Substitutions in a minibinder against a DUF3427 domain

The surface covered by the binder was made mostly of β-strands, with aromatic and aliphatic side chains across the middle and polar and acidic ones around the rim. It belonged to a DUF3427 domain-containing protein from the Bacteroidota/Chlorobiota group, of which the sequence used may be a single domain. Nothing was measured at the bench; every structure and outcome here came from computation.

Target sequence: MAENKELNTELLFIDLIKSEQNFSPTTMYNDYAIREDLFHWQSQNAARPDTGKGLSYIRHQEDGKHILLFIREQKKDEFGNTMGYVFIGEGNFQKSTGSKPMNIQWALAEPLPHYLWNASAKLALG

Starting binder, 70 residues: QMTILELMIAFLRDLAKSDDEELAEGARSAAEKLEAFPDKPDSVATVSFNFEGEPKSGPFSFKLLRRKAQ

Predicted complex (target, then binder):
Amino acid sequence: MAENKELNTELLFIDLIKSEQNFSPTTMYNDYAIREDLFHWQSQNAARPDTGKGLSYIRHQEDGKHILLFIREQKKDEFGNTMGYVFIGEGNFQKSTGSKPMNIQWALAEPLPHYLWNASAKLALG
Amino acid sequence: QMTILELMIAFLRDLAKSDDEELAEGARSAAEKLEAFPDKPDSVATVSFNFEGEPKSGPFSFKLLRRKAQ
């Protein structure tokens, strides 16, 4: 992710498929669409809901903080080229569970494009 | 209050101050593209730049679409 405190804005860069060597097939899908307009995101390992950046996610509307979501299917395409991110909109906090890391649901004003929805809908459809 | 497009431009302009010359050049180029292509309802802006390496993310490009009212 990238943060600018003067703009009170944080950019989240999310790979739907985490094909890095440190991930197992079952842990590579920590970030996914619950439905077309609701996206599950697992935070940094240090984030907790009662202070710091974790609290700032929960309170972002009250604090005027912008959360901008950028998603790609995976880091490399089938030809080995690095894929770019697609901006899917501003995230609006809906719900969190857990601590270190937190599991956060971001509401989207616009539905995900269908190809991203199809790539990420491995678990739940609302 | 800033629009999301204005926020992205401002964010990219701040990244353009990076000591990483490739990141800074890419961010500046992306910001200039977005500044030159603002606010028309049916306009599409696609910008990309590459910042590889640790701790930077891979190639960074995004598509910004404006919708017509139905």

At the start, the binder's first helix laid I4, L7, M8, A10 and F11 against the target, reaching from the N-terminal segment across to F70 and F87. The binder's second strand made a backbone hydrogen bond through S61 to target Y85, and binder R67 formed a salt bridge with target E110. A script chose the substitutions, making each on the baseline, the best design so far.

Trial 1 was E52S, at a binder loop glutamate that had no lasting contact with the target. The variant's affinity was estimated to be close to that of the baseline. Serine made no stable contact either, so the lost charge probably had no partner to miss. The starting design remained the baseline.

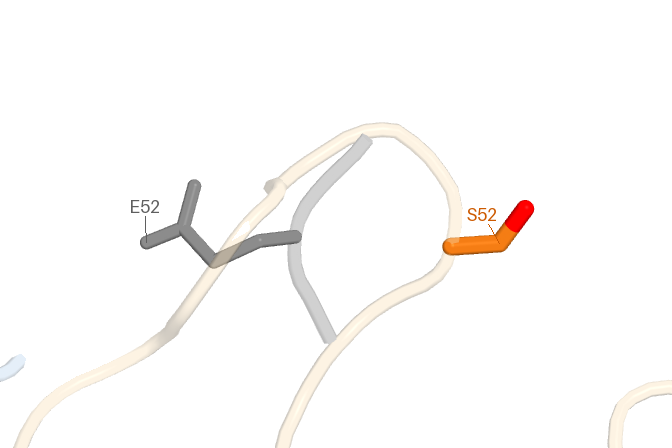
E52S, with the old binder laid onto the new pose, the old side chain in gray and the new in orange; target residues, blue in these close-ups, are too distant to appear. Here and below, any dashes link polar atoms that lie close in one sampled model; a bond that most other predictions lack is treated as absent in the text.

Trial 2, E52K, reversed the charge of the same unengaged glutamate. The modeled complex suggested that this did not change binding. Lysine also stayed clear of the target, which implied that the sign of the charge mattered little here. It was not kept.

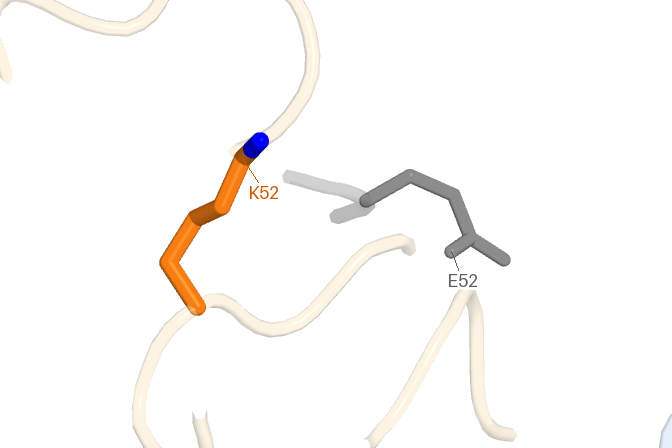
E52K, with the old binder laid onto the new pose and no target residue near enough to draw.

Trial 3, S57A, removed a hydroxyl from the binder's second strand, where the serine had no persistent target contact. The predicted interaction was preserved. Alanine found no partner, and the hydroxyl appeared dispensable in this pose. Serine stayed.

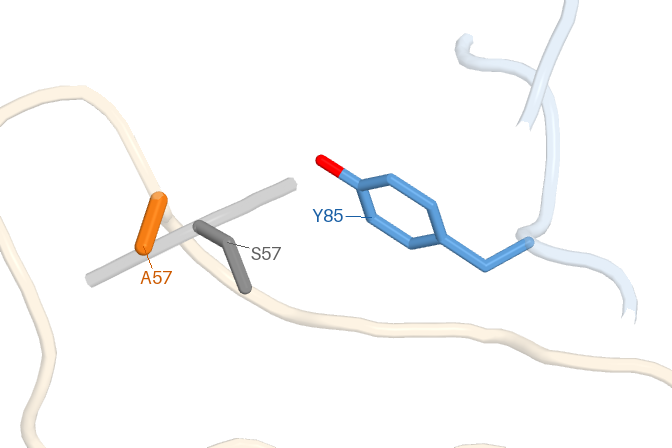
S57A beside target Y85.

Trial 4 was I4W, in the binder's first helix, where isoleucine rested against target F87 and E90. It seemed from the model that affinity was left where it had been. Tryptophan kept the contact with F87 but lost the one with E90, so the larger ring apparently fitted without adding useful burial. The baseline was unchanged.

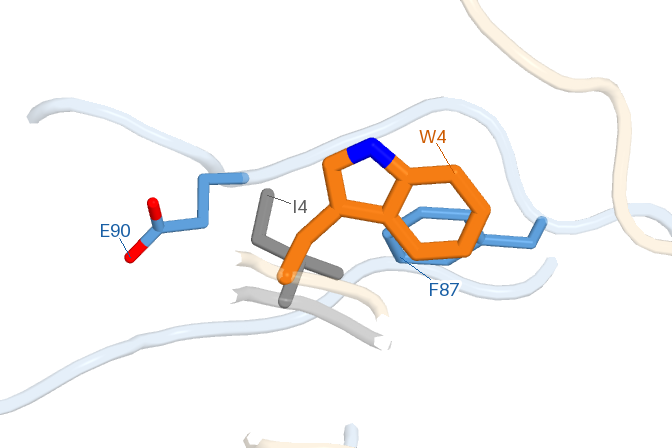
I4W with target F87 and E90.

Trial 5, L7K, replaced a leucine in the same helix that lay against the target's own L7 and its H66. The variant's affinity was estimated to be lower than that of the baseline. The model could not place this binder reliably, so no new contacts could be read. A likely cause was the cost of bringing a charged amine into a spot that had held a nonpolar side chain. Leucine was retained.

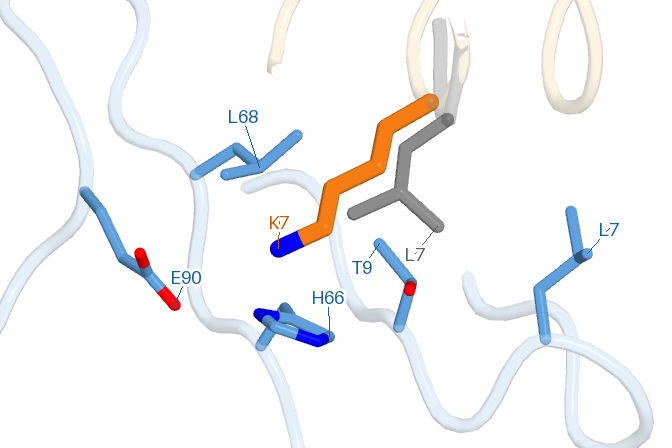
L7K, with the variant laid onto the earlier design's pose, among target L7, T9, H66, L68 and E90.

Trial 6, E52T, put a β-branched residue in place of the loop glutamate, which had no regular partner on the target. The modeled complex suggested no change in binding. Threonine stayed off the target as serine and lysine had, and it was not carried forward.

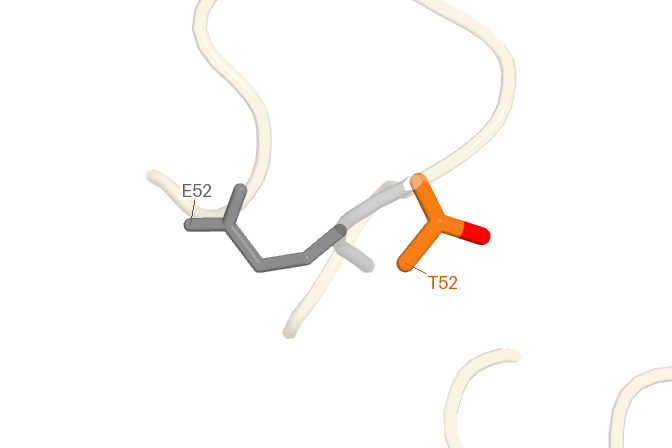
E52T, with the old binder laid onto the new pose and no target residue within drawing range.

Trial 7 was P59I, in the binder's second strand, where proline only grazed target T82, M83 and G84. In this variant the predicted interaction was greatly strengthened. The pose shifted, and I59 made backbone hydrogen bonds with target Y85 and F87 while its side chain lay against V86. Binder S57 now paired with the Y85 backbone, and the bond from S61 was gone. Binder M8 reached target L11 and binder E54 formed a salt bridge with target K75, while binder F62 left target F70.

Proline has no backbone NH to donate, whereas isoleucine has one and favors an extended conformation. The substitution probably let the binder's strand pair more fully with the target's, in a new register. P59I became the baseline.

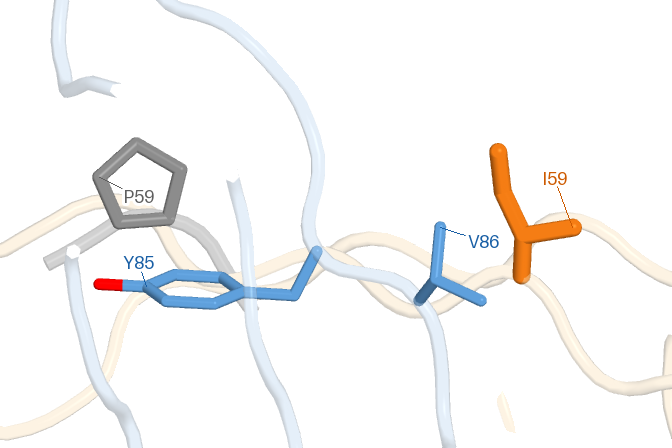
P59I, with the old binder laid onto the new pose, next to target Y85 and V86.

Trial 8, G58L, changed the adjacent binder residue, a glycine that only brushed target Y85. The model indicated that this left affinity much higher. Leucine settled against target F13, F70 and Y85, and binder I59 added contacts with G84 and Y85, although binder L64 lost touch with target G89. Neighboring side chains in a strand point to opposite faces, and this one faced an aromatic cluster that glycine had no side chain to fill. Burying leucine there, and perhaps stiffening the strand, likely explained the gain. The baseline now carried both G58L and P59I.

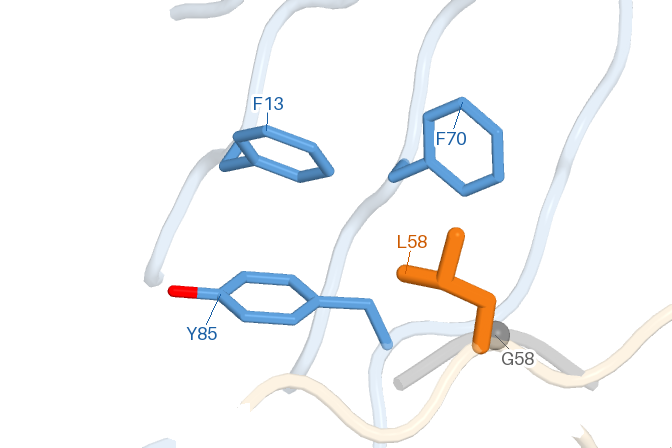
G58L with target F13, F70 and Y85.

Trial 9 was Q70Y, at the binder's C-terminus, where the glutamine's backbone was hydrogen bonded to target E90. The variant's affinity was estimated to be near that of the baseline. Tyrosine kept that bond, added one to the E90 backbone and lay against E90 and N92, while binder R67 traded its packing against target E110 for A109. Extra contacts at an exposed chain end may have been worth little, and Q70Y was set aside.

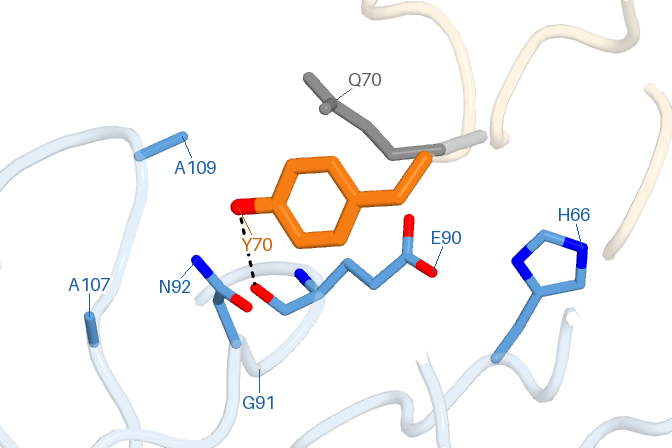
Q70Y with nearby target residues including H66, E90, N92 and A109.

Trial 10, F11L, shrank a residue of the binder's first helix whose ring touched target A2, E3, N4, L7, T9 and L11. The modeled complex suggested that binding was essentially unaltered. Leucine reached only N4, L7 and T9. Binder L7 moved from target L7 and T9 to L68, binder M8 lost target L11, and binder L64 regained target G89. A smaller nonpolar side chain seemed sufficient, perhaps helped by this repacking. Phenylalanine stayed in the baseline.

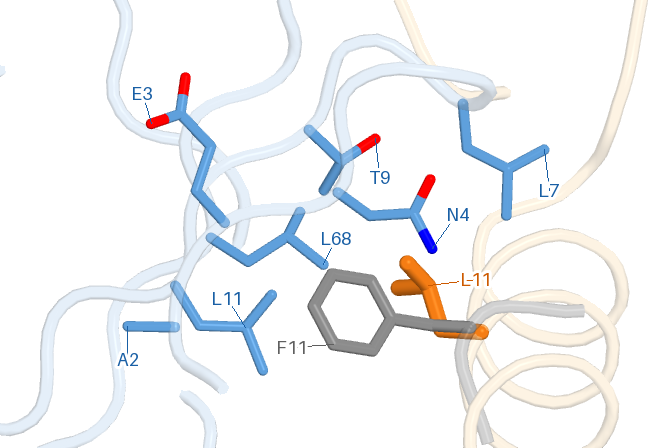
F11L among target A2, E3, N4, L7, T9, L11 and L68.

Trial 11 was A69K, in the binder's tail, where alanine made only glancing contact with target H66 and E90. The predicted interaction was weakened. Lysine lay against H66 and hydrogen bonded to it, so the contacts alone did not explain the loss. Restraining and partly desolvating a long, charged side chain may have cost more than the bond returned. It was dropped.

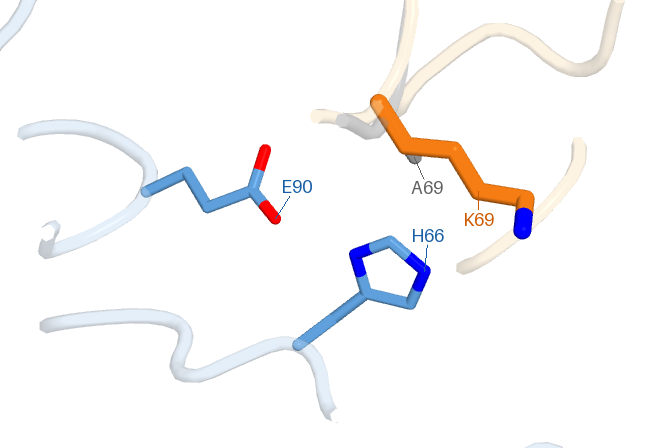
A69K with target H66 and E90.

Trial 12, E52Q, neutralized the binder's loop glutamate, which in the current pose just skimmed target M1. Predicted affinity appeared to stay where it was. Glutamine made the same marginal contact, consistent with a position largely in solvent, and the baseline stood.

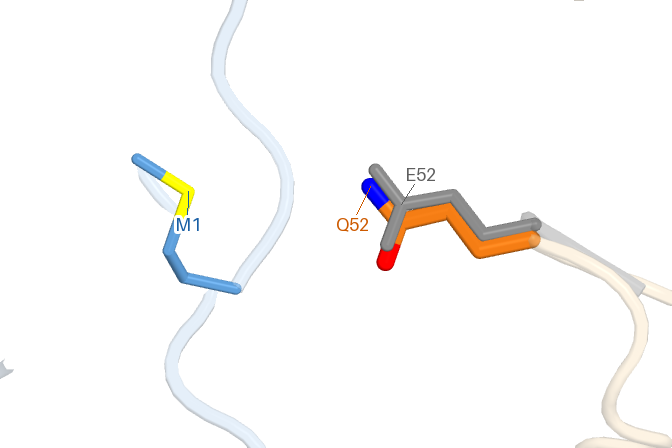
E52Q near target M1.

Trial 13 was K63R, in the binder's third helix, where lysine lay along target E110 and formed a salt bridge with it. The variant's affinity was estimated to be similar to the baseline's. Arginine kept the salt bridge without the packing, suggesting that either cation could serve. Lysine was retained.

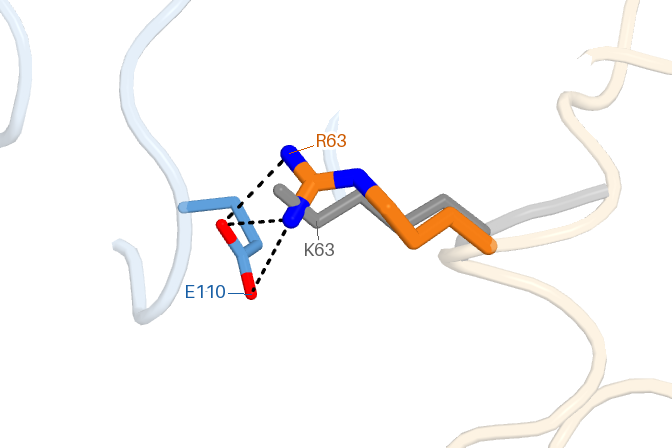
K63R with target E110.

Trial 14, F51D, replaced a phenylalanine in the binder's first strand that rested on target A2. The modeled complex suggested that this loosened binding greatly. The binder took a different pose, and aspartate held no lasting target contact. One small contact seemed too little to account for so large a loss. The ring may also have supported the binder's own fold, which a charged residue poorly suited to strands would not do. F51D was discarded.

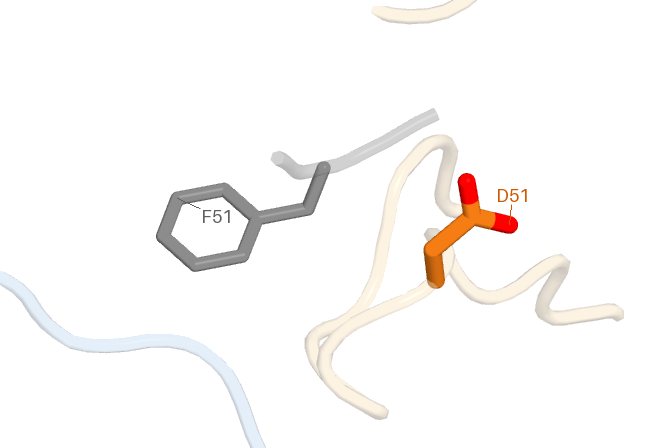
F51D, with the old binder laid onto the new pose and no target residue close enough to show.

Trial 15 was A10V, in the binder's first helix, where alanine touched target L7. The predicted interaction was maintained. Valine met the same leucine and nothing more, so its extra methyl groups probably found little to bury. The baseline kept alanine.

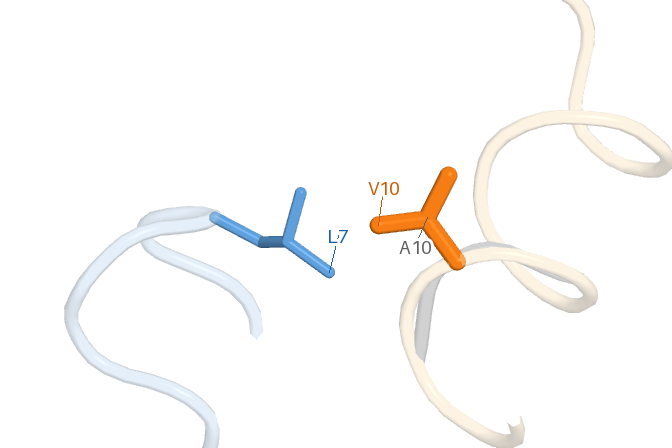
A10V against target L7.

Trial 16, F11N, put a polar amide in place of the binder ring that spanned target A2, E3, N4, L7, T9 and L11. It seemed from the model that affinity was left lower. Asparagine hydrogen bonded to N4 and touched L7 and T9, and binder L7 and M8 shifted their contacts as they had with F11L. Since leucine had been tolerated with a similar footprint, the loss likely came from polarity, or from asparagine's weaker preference for helices, more than from size. It was not adopted.

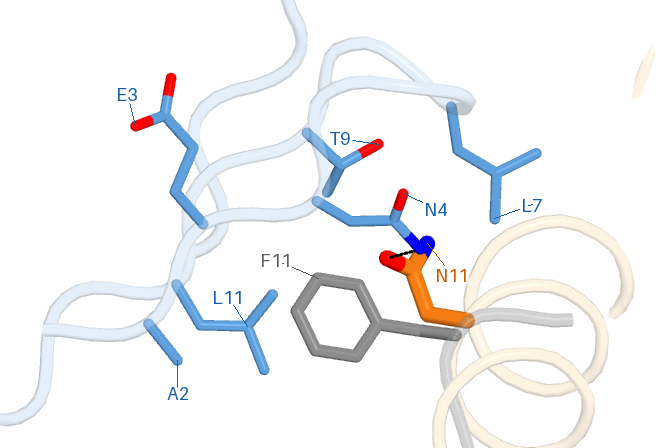
F11N among target A2, E3, N4, L7, T9 and L11.

Trial 17 was A69T, at the binder alanine that lightly touched target H66 and E90. The variant's affinity was estimated to be about that of the baseline. Threonine rested against H66 with no apparent penalty, fitting the idea that lysine's length or charge had been the difficulty. The baseline did not change.

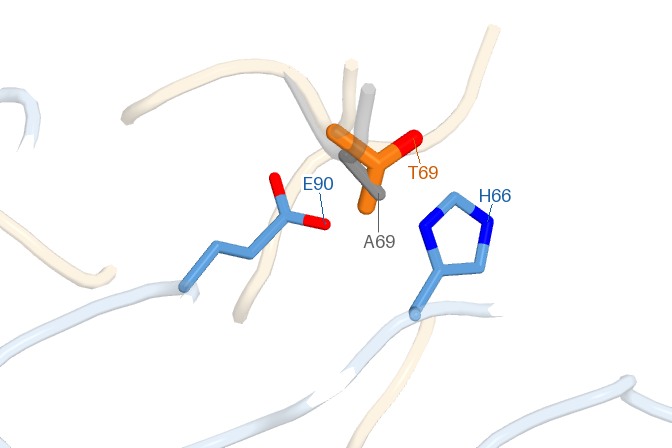
A69T with target H66 and E90.

The best design overall was that of trial 8, carrying G58L and P59I. Its predicted binding was far stronger than that of the starting binder, and its interface was modeled with confidence.

Final binder: QMTILELMIAFLRDLAKSDDEELAEGARSAAEKLEAFPDKPDSVATVSFNFEGEPKSLIFSFKLLRRKAQ

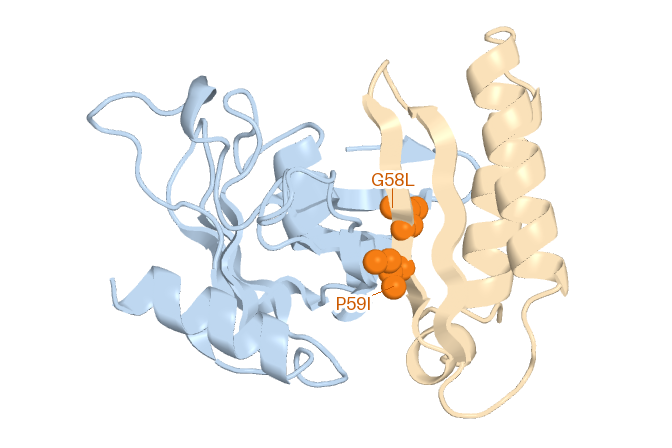
The whole final complex, with the target in pale blue, the binder in pale orange and the side chains that differ from the start as orange spheres.

Above all, the predictions favored a binder strand paired with the target backbone at Y85 and F87, through binder positions 57 and 59. Position 59 did best with a strand-forming residue offering a free NH and a nonpolar side chain for target V86, and position 58 with a hydrophobic side chain to fill the cluster of target F13, F70 and Y85. Around this strand, binder I4, M8, F60 and L64 covered the nonpolar surface near target F70 and F87, though of these only I4 was varied.

The predictions also favored nonpolar residues at binder positions 7 and 11, with leucine or phenylalanine serving at 11, and keeping phenylalanine at 51. Lysine and arginine at 63 were equally suited to target E110. Changes at 4, 10, 52, 57 and 70 brought no modeled benefit. The choices they disfavored were glycine at 58, proline at 59, lysine at 7 or 69, aspartate at 51 and asparagine at 11, even where a polar side chain gained a hydrogen bond.